# Side-chain swaps in an antibody against an ABC transporter permease

A loop phenylalanine, with several antibody side chains gathered around it, marks this site on an ABC transporter permease from Flavobacteriales. The binder is an antibody Fv. All structures and binding effects here are computed, not measured.

Target sequence: MLINKENITSIIPQRAPFVMIDHLLAADETGFRTEFKIASDNLFLENTVLSESALIENIAQTCAAGFGYLNSLEEGGEPKLGFIGAVTQVQVEQAAKENDLIETSVQVLSTFDTIHLVEGTARSNGKVLLTCQMKIVLA

Starting design: VH: QVQLVQSGAEVKKPGASVKVSCKASGYTFTYYAMHWVRQAPGQGLEWMGYIYEIRSLLKYNEKFKGKATMTSDTSASTAYMELSSLRSDDTAVYYCARSASGQLLIDYWGQGTTVTVSS VL: DIVMTQSPSTLSASVGDRVTITCKASQSIDGYLAWYQQKPGKAPKLLISDATKLESGVPSRFSGSGSGTEFTLTISSLQPDDFATYFCQQATYFPVTFGQGTKLEIK

Predicted structure:
């Protein structure tokens, strides 16, 4: 575990109640992994079912945490704002529910200057919930 | 620089409606959320609701459900708040206000729009 | 709803005084508290975010402290421009709630 729940807001700009990741498990130049427990008061729950846009947000925050962590290893590094430039190839397999543990992996596919193309996968109990590609622009 | 410019003051009769606009500039509109906050004469600040269109989030203070309707036009970088069935106690200054990405912290405020409801 | 209680409601002070305004939350809001200054006929202006973070362009005589349920705004040496109403805001829970305000008046 690289960053625990209590410190996750040190490497991402999001704050309660918008935080969609609990732990940063791994981060290097090729990819990131996080986990997130869906609490009953989660902003994106409707009738105990997590919205599909919440899984996209979870993948985006995984990118923010991973890049934020790597940047924090540099002297004088401050968190940078990350923007979603595009979301493509969205495939939804099943919904997440209240109390599910979401395990998210991101693979960095390519980098050009401040633009990163990634592929994200959100899972629960070993089953894929959603996959997509994202273009992340770091400011 | 960030600016939120609201539509002008309105004088309305009870039972009418009013739509207040808030034009944003100096930032990418869809990256931030918009709040609406009211301040009745001589009173404190009261949060009415929050819209964050790109995240499909729309939250109202329960007190204003059915009274206020918040919308936005992303192509015009403009937020709207409409009050229906106006009463004299709806007389207040109405502010639009921006929150930073993924936060409830308000960092910039519009100049306010005075809505006066009198018979 | 989280009730934010400010004290005092009105504070009379002279230029050069050190003043302190207190804000209490009805339950823990961690450190997600903001302080605003509002002058008559004007919109509020953000002074302090996250309980202690001074916003860009705000004079260093302003400072914030506290966590959990109790927070303070301090002005170390009051200037004429500081006579205004001050509000705290919790930024942790829906609905967003503000303190009732503290009017800082010239003595």
């Amino acid at each position: 575990m690289l960053i625990n729940k209590e410190n996750i807001t040190s490497i991402i700009p999001q704050r309660a109640p918008f935080v969609m990741i609990d732990h940063l498990l791994a981060a290097d130049e090729t990819g990131f992994r996080t986990e997130f427990k869906i609490a009953s008061d989660n902003l994106f729950l409707e009738n105990t079912v997590l919205s599909e846009s919440a899984l996209i947000e979870n993948i985006a925050q995984t990118c923010a945490a991973g890049f934020g962590y790597l940047n924090s290893l540099e002297e004088g590094g401050e968190p940078k704002l990350g923007f979603i430039g595009a979301v493509t190839q969205v495939q939804v397999e099943q919904a997440a529910k209240e109390n599910d543990l979401i395990e998210t992996s991101v693979q960095v596919l390519s980098t050009f200057d401040t633009i990163h193309l990634v592929e994200g996968t959100a899972r629960s109990n070993g089953k894929v919930l959603l996959t997509c590609q994202m273009k992340i622009v770091l400011a | 620089q960030v600016q939120l410019v609201q539509s002008g003051a309105e004088v309305k009769k009870p039972g009418a409606s009013v739509k207040v606009s808030c034009k944003a500039s100096g930032y990418t509109f869809t990256y931030y959320a918009m709040h609406w906050v009211r301040q009745a004469p001589g009173q404190g600040l009261e949060w009415m609701g929050y819209i964050y269109e790109i995240r499909s989030l729309l939250k109202y203070n329960e007190k204003f459900k059915g009274k206020a309707t918040m919308t936005s036009d992303t192509s015009a970088s403009t937020a709207y708040m409409e009050l229906s069935s106006l009463r004299s106690d709806d007389t207040a200054v109405y502010y639009c206000a921006r929150s930073a990405s993924g936060q409830l912290l308000i960092d910039y405020w519009g100049q306010g729009t005075t809505v006066t409801v009198s018979s | 709803d989280i009730v934010m209680t400010q004290s005092p409601s009105t504070l009379s002070a002279s230029v050069g005084d050190r003043v302190t305004i207190t804000c209490k939350a009805s339950q823990s809001i961690d450190g997600y508290l903001a302080w605003y200054q509002q002058k008559p006929g004007k919109a509020p202006k953000l002074l302090i975010s996250d309980a202690t973070k001074l916003e860009s362009g705000v004079p260093s005589r302003f400072s914030g402290s506290g966590s959990g349920t109790e927070f303070t705004l301090t002005i170390s040496s009051l200037q004429p421009d500081d006579f205004a109403t001050y509000f705290c805001q919790q930024a942790t829970y829906f609905p967003v709630t503000f303190g009732q305000g503290t009017k800082l008046e010239i003595k």

Binder residues are labelled heavy or light, and all others belong to the target. Numbering runs sequentially along each chain. Each trial alters the running best, initially the starting design, and is compared with it.

## Trial 1: Lysine in place of heavy Leu57

Q: State whether this swap is favourable or unfavourable for binding.

A: Unfavourable, by prediction. The leucine, in CDR-H2, rests against target Phe18, Leu43 and Phe44, whereas the lysine variant cannot be placed reliably. A charge probably suits this greasy patch poorly, and leucine stays.

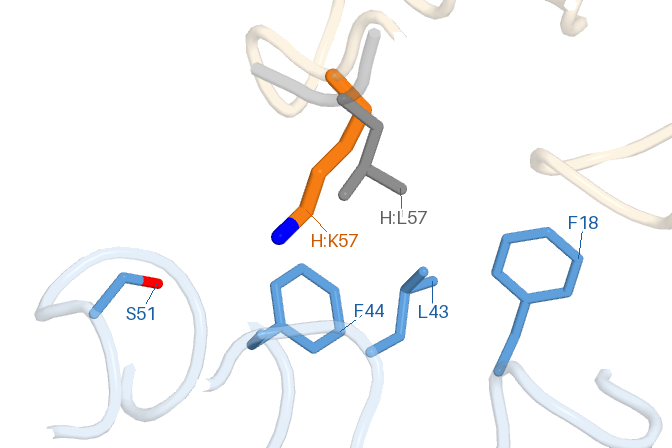
Lysine in place of heavy Leu57, overlaid on the earlier pose near target Phe18, Leu43 and Phe44, with the old side chain gray, the new orange and target residues blue. In every panel, a dashed line is a polar contact in that particular model; some don't hold up in repeat predictions, and the text doesn't count them.

## Trial 2: Methionine in place of heavy Leu57, phenylalanine in place of heavy Gly102

Q: Is this pair likely to be harmful to binding?

A: Yes, it is predicted to be harmful. Heavy Leu57 covers the hydrophobic patch, and heavy Gly102, in CDR-H3, makes a backbone-to-backbone hydrogen bond with target Arg15. The variant has no dependable pose, and neither swap can be blamed alone. Both are dropped.

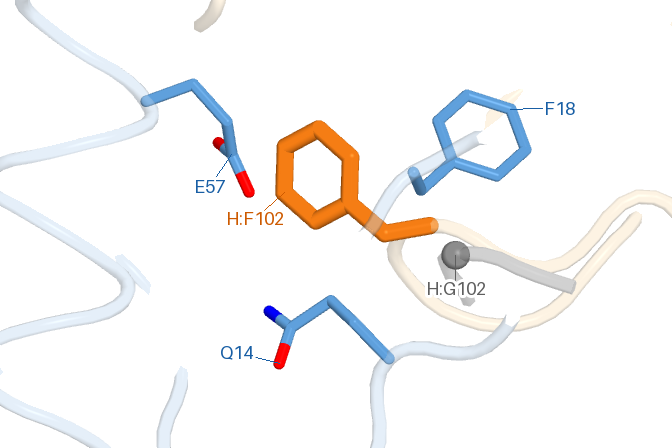
Phenylalanine in place of heavy Gly102, with target Gln14, Phe18 and Glu57.

## Trial 3: Alanine in place of heavy Gly102

Q: Good or bad for binding: alanine here?

A: Bad, as modelled. Glycine bonds to the backbone of target Arg15, but with alanine the pose becomes uncertain. Even a methyl group may hinder that close approach or the loop shape it requires. Glycine stays.

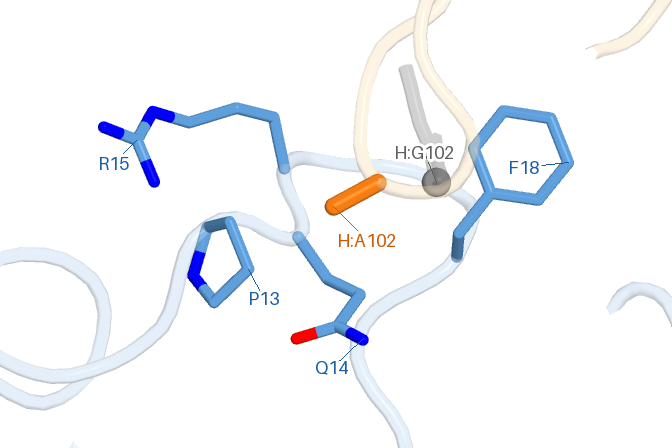
Alanine in place of heavy Gly102, overlaid on the earlier pose near target Pro13, Gln14, Arg15 and Phe18.

## Trial 4: Leucine in place of light Thr92

Q: Tell me whether this swap affects how the antibody binds.

A: It seems to: predicted binding improves. The CDR-L3 threonine only grazes target Ala16 and Pro17, while leucine settles against Ala16, plausibly burying more nonpolar surface. Elsewhere, heavy Tyr31 gains a hydrogen bond to the target's Ile84 backbone, heavy Tyr52 meets Phe18, and heavy Arg55 meets Phe44. Leucine is carried forward.

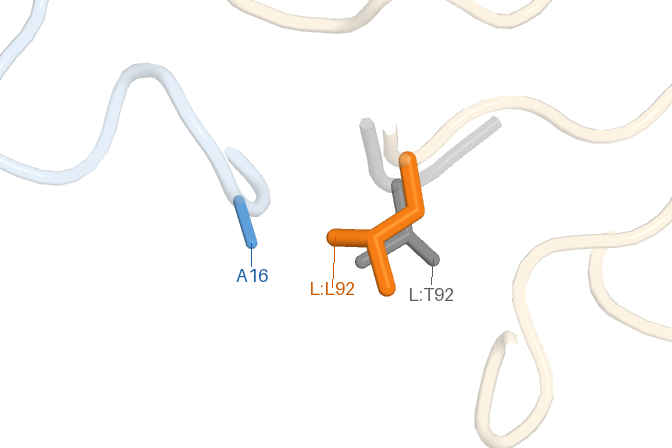
Leucine in place of light Thr92, with target Ala16.

## Trial 5: Serine in place of heavy Tyr50

Q: Could you tell me whether this swap improves affinity?

A: No, predicted affinity drops. The CDR-H2 tyrosine lies against target Phe18, while serine makes no lasting contact, probably because it is too short. Heavy Leu57 also loses target Phe44, although heavy Ile54 picks up Ile84 and light Phe94 picks up Phe18. Tyrosine stays.

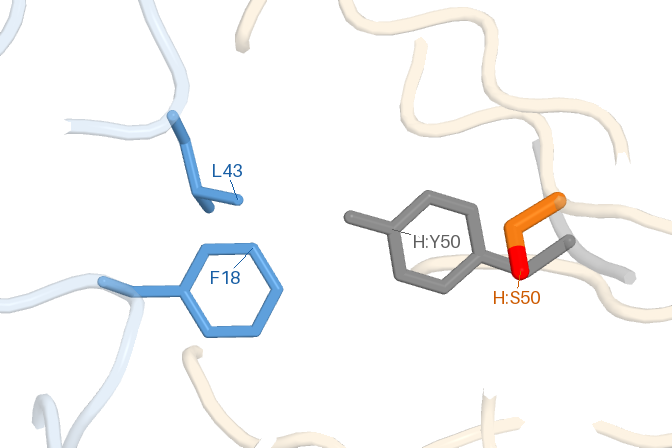
Serine in place of heavy Tyr50, with target Phe18 and Leu43.

## Trial 6: Serine in place of heavy Gly102

Q: State whether serine here is favourable or unfavourable for binding.

A: Strongly unfavourable, by prediction. The running best has its backbone bond to target Arg15, but this variant yields no trustworthy pose. A small polar side chain fails as a small nonpolar one does, suggesting a problem of space or backbone geometry. Glycine stays.

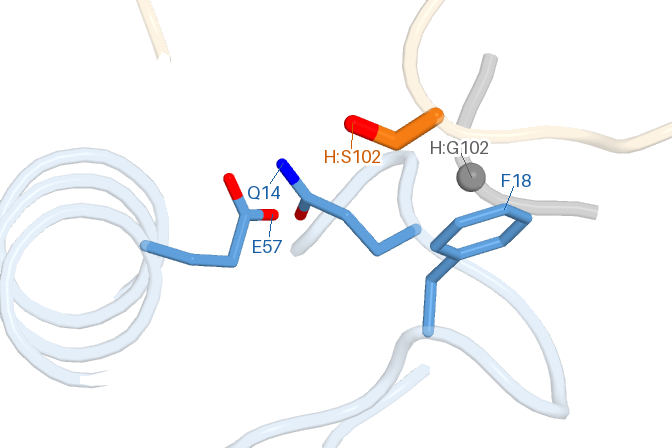
Serine in place of heavy Gly102, with target Gln14, Phe18 and Glu57.

## Trial 7: Arginine in place of heavy Tyr32, serine in place of heavy Gly102

Q: Are these swaps likely to be harmful to binding?

A: Yes, the predicted harm is large. Heavy Tyr32, in CDR-H1, merely brushes target Phe83, and the glycine bonds to Arg15. The variant's contacts cannot be assigned reliably. Serine alone already does great damage, so arginine's effect is unknown. Neither is kept.

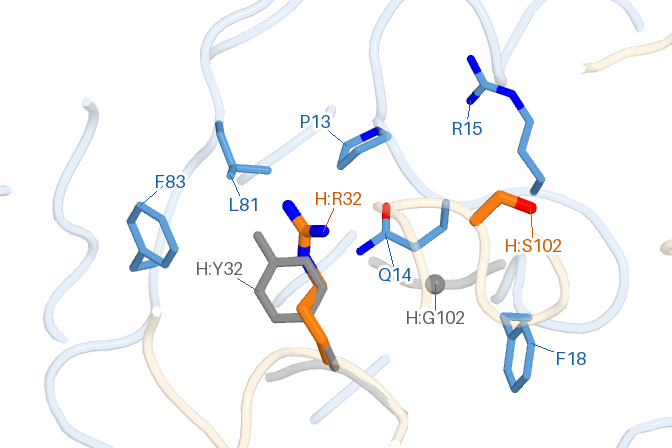
Arginine in place of heavy Tyr32 and serine in place of heavy Gly102, overlaid on the earlier pose near target Arg15, Phe18 and Phe83.

## Trial 8: Leucine in place of heavy Arg55

Q: Good or bad for binding: leucine here?

A: Good, by a wide predicted margin. The CDR-H2 arginine touches target Phe44 and forms a salt bridge with Glu57. Leucine gives up the bridge but still touches both, adds Phe18, and hydrogen-bonds through its backbone to Ser53. Filling the space beside two aromatic rings seems worth more than the charge pair. Leucine joins the running best.

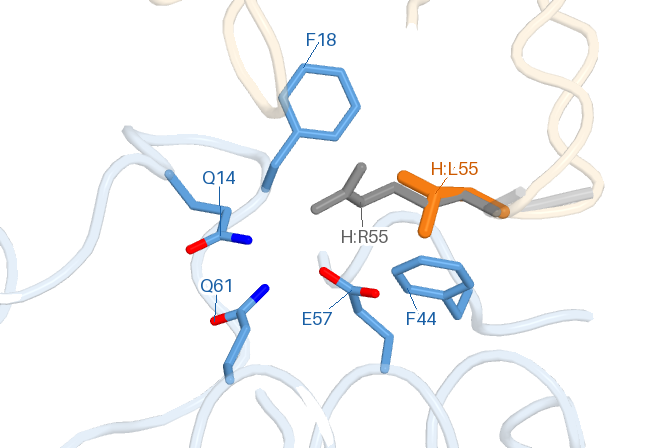
Leucine in place of heavy Arg55, with target Phe18, Phe44 and Glu57.

## Trial 9: Valine in place of heavy Leu55

Q: Tell me whether this swap affects binding.

A: It seems to: modelled binding weakens. Valine retains target Phe44 and Glu57 but loses Phe18 and the bond to Ser53. One carbon shorter, it apparently lacks the reach. Leucine stays.

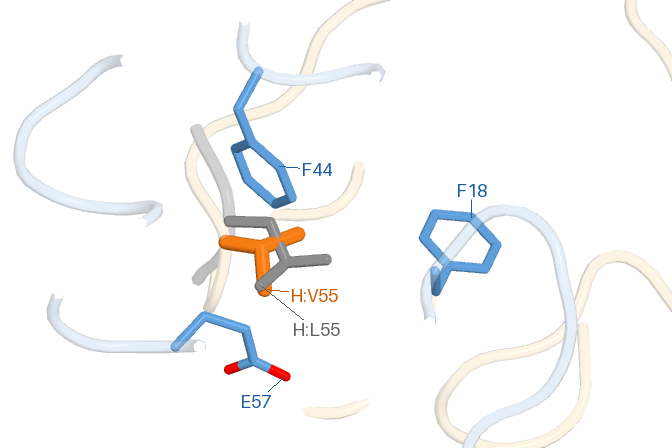
Valine in place of heavy Leu55, with target Phe18, Phe44 and Glu57.

## Trial 10: Tyrosine in place of heavy Ser101

Q: I'd be obliged if you could tell me whether this swap improves affinity.

A: Yes, predicted affinity improves. The CDR-H3 serine hardly reaches target Pro13 and Gln14. Tyrosine lies against Pro13, Leu81 and Phe83 and hydrogen-bonds to the Gly82 backbone. A ring with a polar tip plausibly suits this strand, outweighing the lost bond between heavy Gln103 and the target's Pro13 backbone. Tyrosine is carried forward.

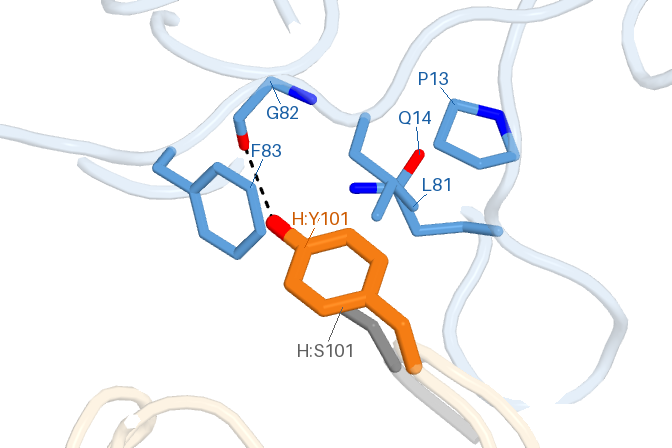
Tyrosine in place of heavy Ser101, with target Pro13, Leu81, Gly82 and Phe83.

## Trial 11: Tyrosine in place of heavy Gly102

Q: State whether tyrosine here is favourable or unfavourable for binding.

A: Very unfavourable, as computed. The ring contacts target Pro13, Gln14 and Phe18, but the backbone bond to Arg15 disappears. Heavy Tyr52 and heavy Leu55 lose Phe18, and heavy Tyr31 loses its bond to Ile84. Despite gains elsewhere, including a bond from heavy Tyr101 to target Glu57, the bulk seems to unseat the interface. Glycine stays.

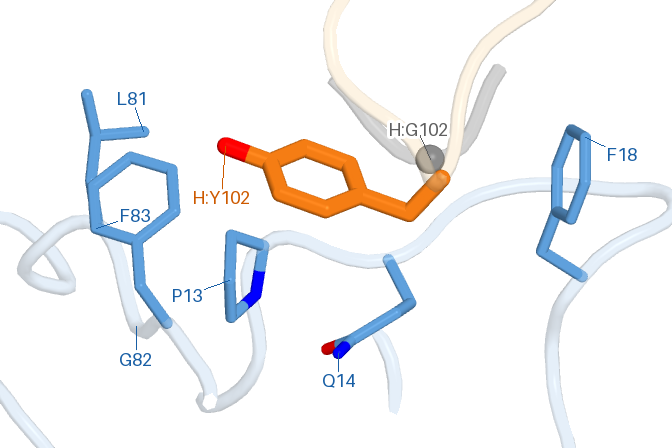
Tyrosine in place of heavy Gly102, with target Pro13, Gln14 and Phe18.

## Trial 12: Tyrosine in place of heavy Leu55

Q: Is this swap likely to be harmful to binding?

A: Yes, harm is expected. Like leucine, tyrosine touches target Phe18, Phe44 and Glu57, and it adds a hydrogen bond to Glu57. These contacts do not explain the decline. Leucine stays.

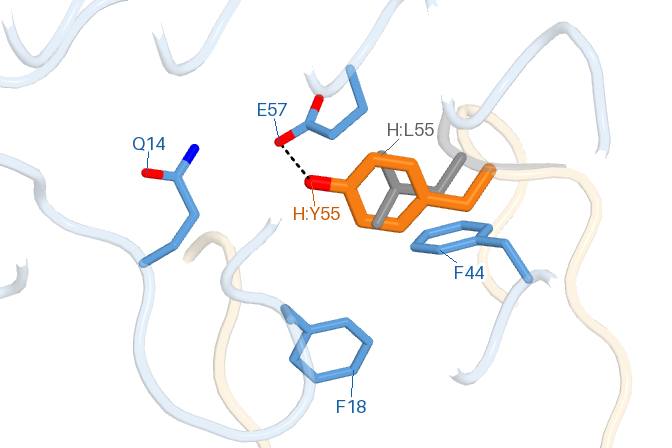
Tyrosine in place of heavy Leu55, with target Phe18, Phe44 and Glu57.

## Trial 13: Valine in place of light Leu92, glutamate in place of light Phe94

Q: Good or bad for binding: these CDR-L3 swaps together?

A: Good, as predicted. Valine keeps leucine's contact with target Ala16, while glutamate keeps phenylalanine's contact with Leu43 but gives up Pro17. Heavy Lys59 now rests on target Leu43 and hydrogen-bonds to its backbone, while light Tyr32 loses a bond to the Ala16 backbone. Glutamate might help position the lysine, but neither swap can be credited alone. Both are carried forward.

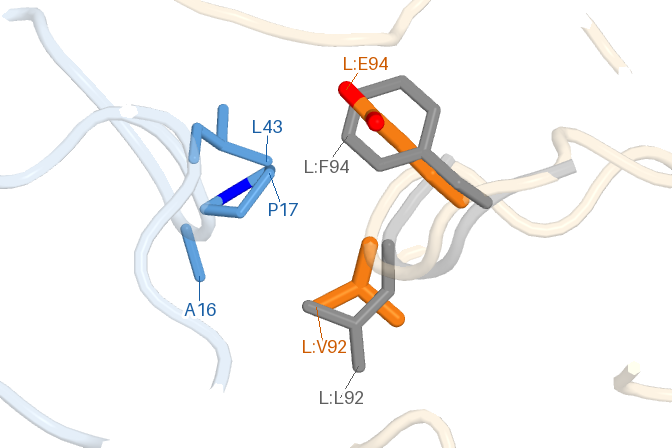
Valine in place of light Leu92 and glutamate in place of light Phe94, with target Ala16, Pro17 and Leu43.

## Trial 14: Isoleucine in place of heavy Leu104, lysine in place of light Tyr32

Q: Tell me whether this pair affects binding.

A: It seems to: predicted binding weakens sharply. Isoleucine preserves the CDR-H3 leucine's contacts with target Pro17 and Phe18. In CDR-L1, tyrosine's packing against target Arg15 and Ala16 gives way to a positive charge near Arg15, and light Val92 loses Ala16. Repulsion is a plausible cause, though the swaps are not tested separately. Both are dropped.

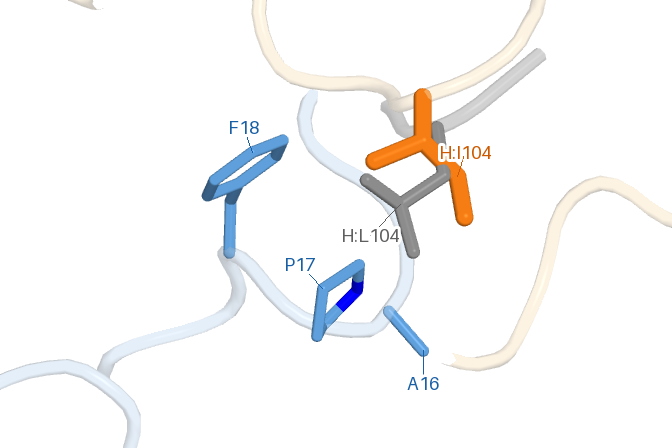
Isoleucine in place of heavy Leu104, with target Ala16, Pro17 and Phe18.

## Trial 15: Tyrosine in place of light Glu94

Q: Would you kindly tell me whether this swap improves affinity?

A: No, computed affinity drops. Tyrosine trades glutamate's contact with target Leu43 for one with Pro17, while heavy Tyr101 shifts from Gln14 to Phe83. These exchanges offer no clear explanation. Glutamate stays.

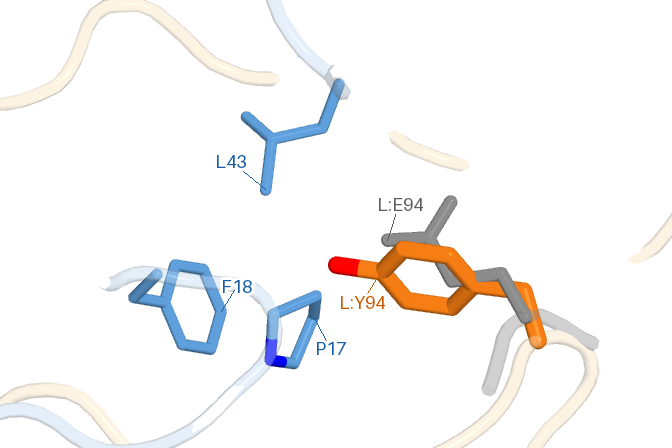
Tyrosine in place of light Glu94, with target Pro17, Phe18 and Leu43.

## The swaps carried forward

The overall best comes from trial 13. It has leucine in place of heavy Arg55, tyrosine in place of heavy Ser101, valine in place of light Thr92 and glutamate in place of light Phe94. It is predicted to bind far better than the starting design, with a confidently modelled interface.

Final design: VH: QVQLVQSGAEVKKPGASVKVSCKASGYTFTYYAMHWVRQAPGQGLEWMGYIYEILSLLKYNEKFKGKATMTSDTSASTAYMELSSLRSDDTAVYYCARSAYGQLLIDYWGQGTTVTVSS VL: DIVMTQSPSTLSASVGDRVTITCKASQSIDGYLAWYQQKPGKAPKLLISDATKLESGVPSRFSGSGSGTEFTLTISSLQPDDFATYFCQQAVYEPVTFGQGTKLEIK

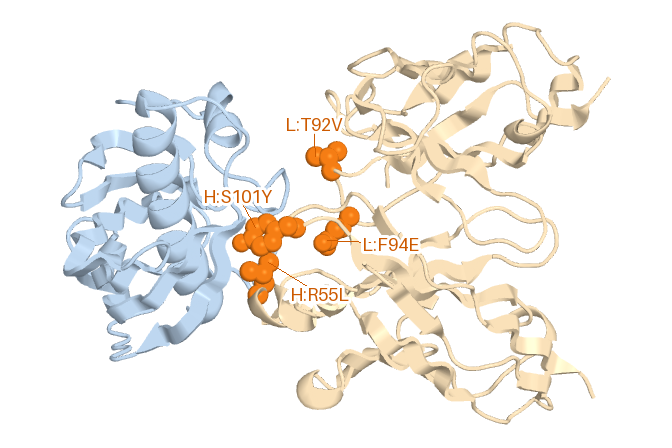
The whole final complex, with the target pale blue, the binder pale orange and side chains that differ from the start as orange spheres.

## What this target wants from a binder

The predictions favour surrounding target Phe18 and its hydrophobic neighbours with rings at heavy Tyr50 and heavy Tyr52 and leucines at heavy positions 55, 57 and 104. At heavy position 55, leucine outranks arginine, valine and tyrosine.

They also favour glycine at heavy position 102, bonded to the target's Arg15 backbone, and tyrosines at heavy positions 31 and 101, which combine packing with hydrogen bonds to the target's strand backbone. Light Tyr32 covers target Arg15 and Ala16, while light Val92 and light Glu94, favoured as a pair, meet Ala16 and Leu43.

The predictions argue against adding a side chain at heavy position 102, shrinking heavy Tyr50 to serine, putting lysine on the hydrophobic patch and, more tentatively, placing positive charge beside target Arg15.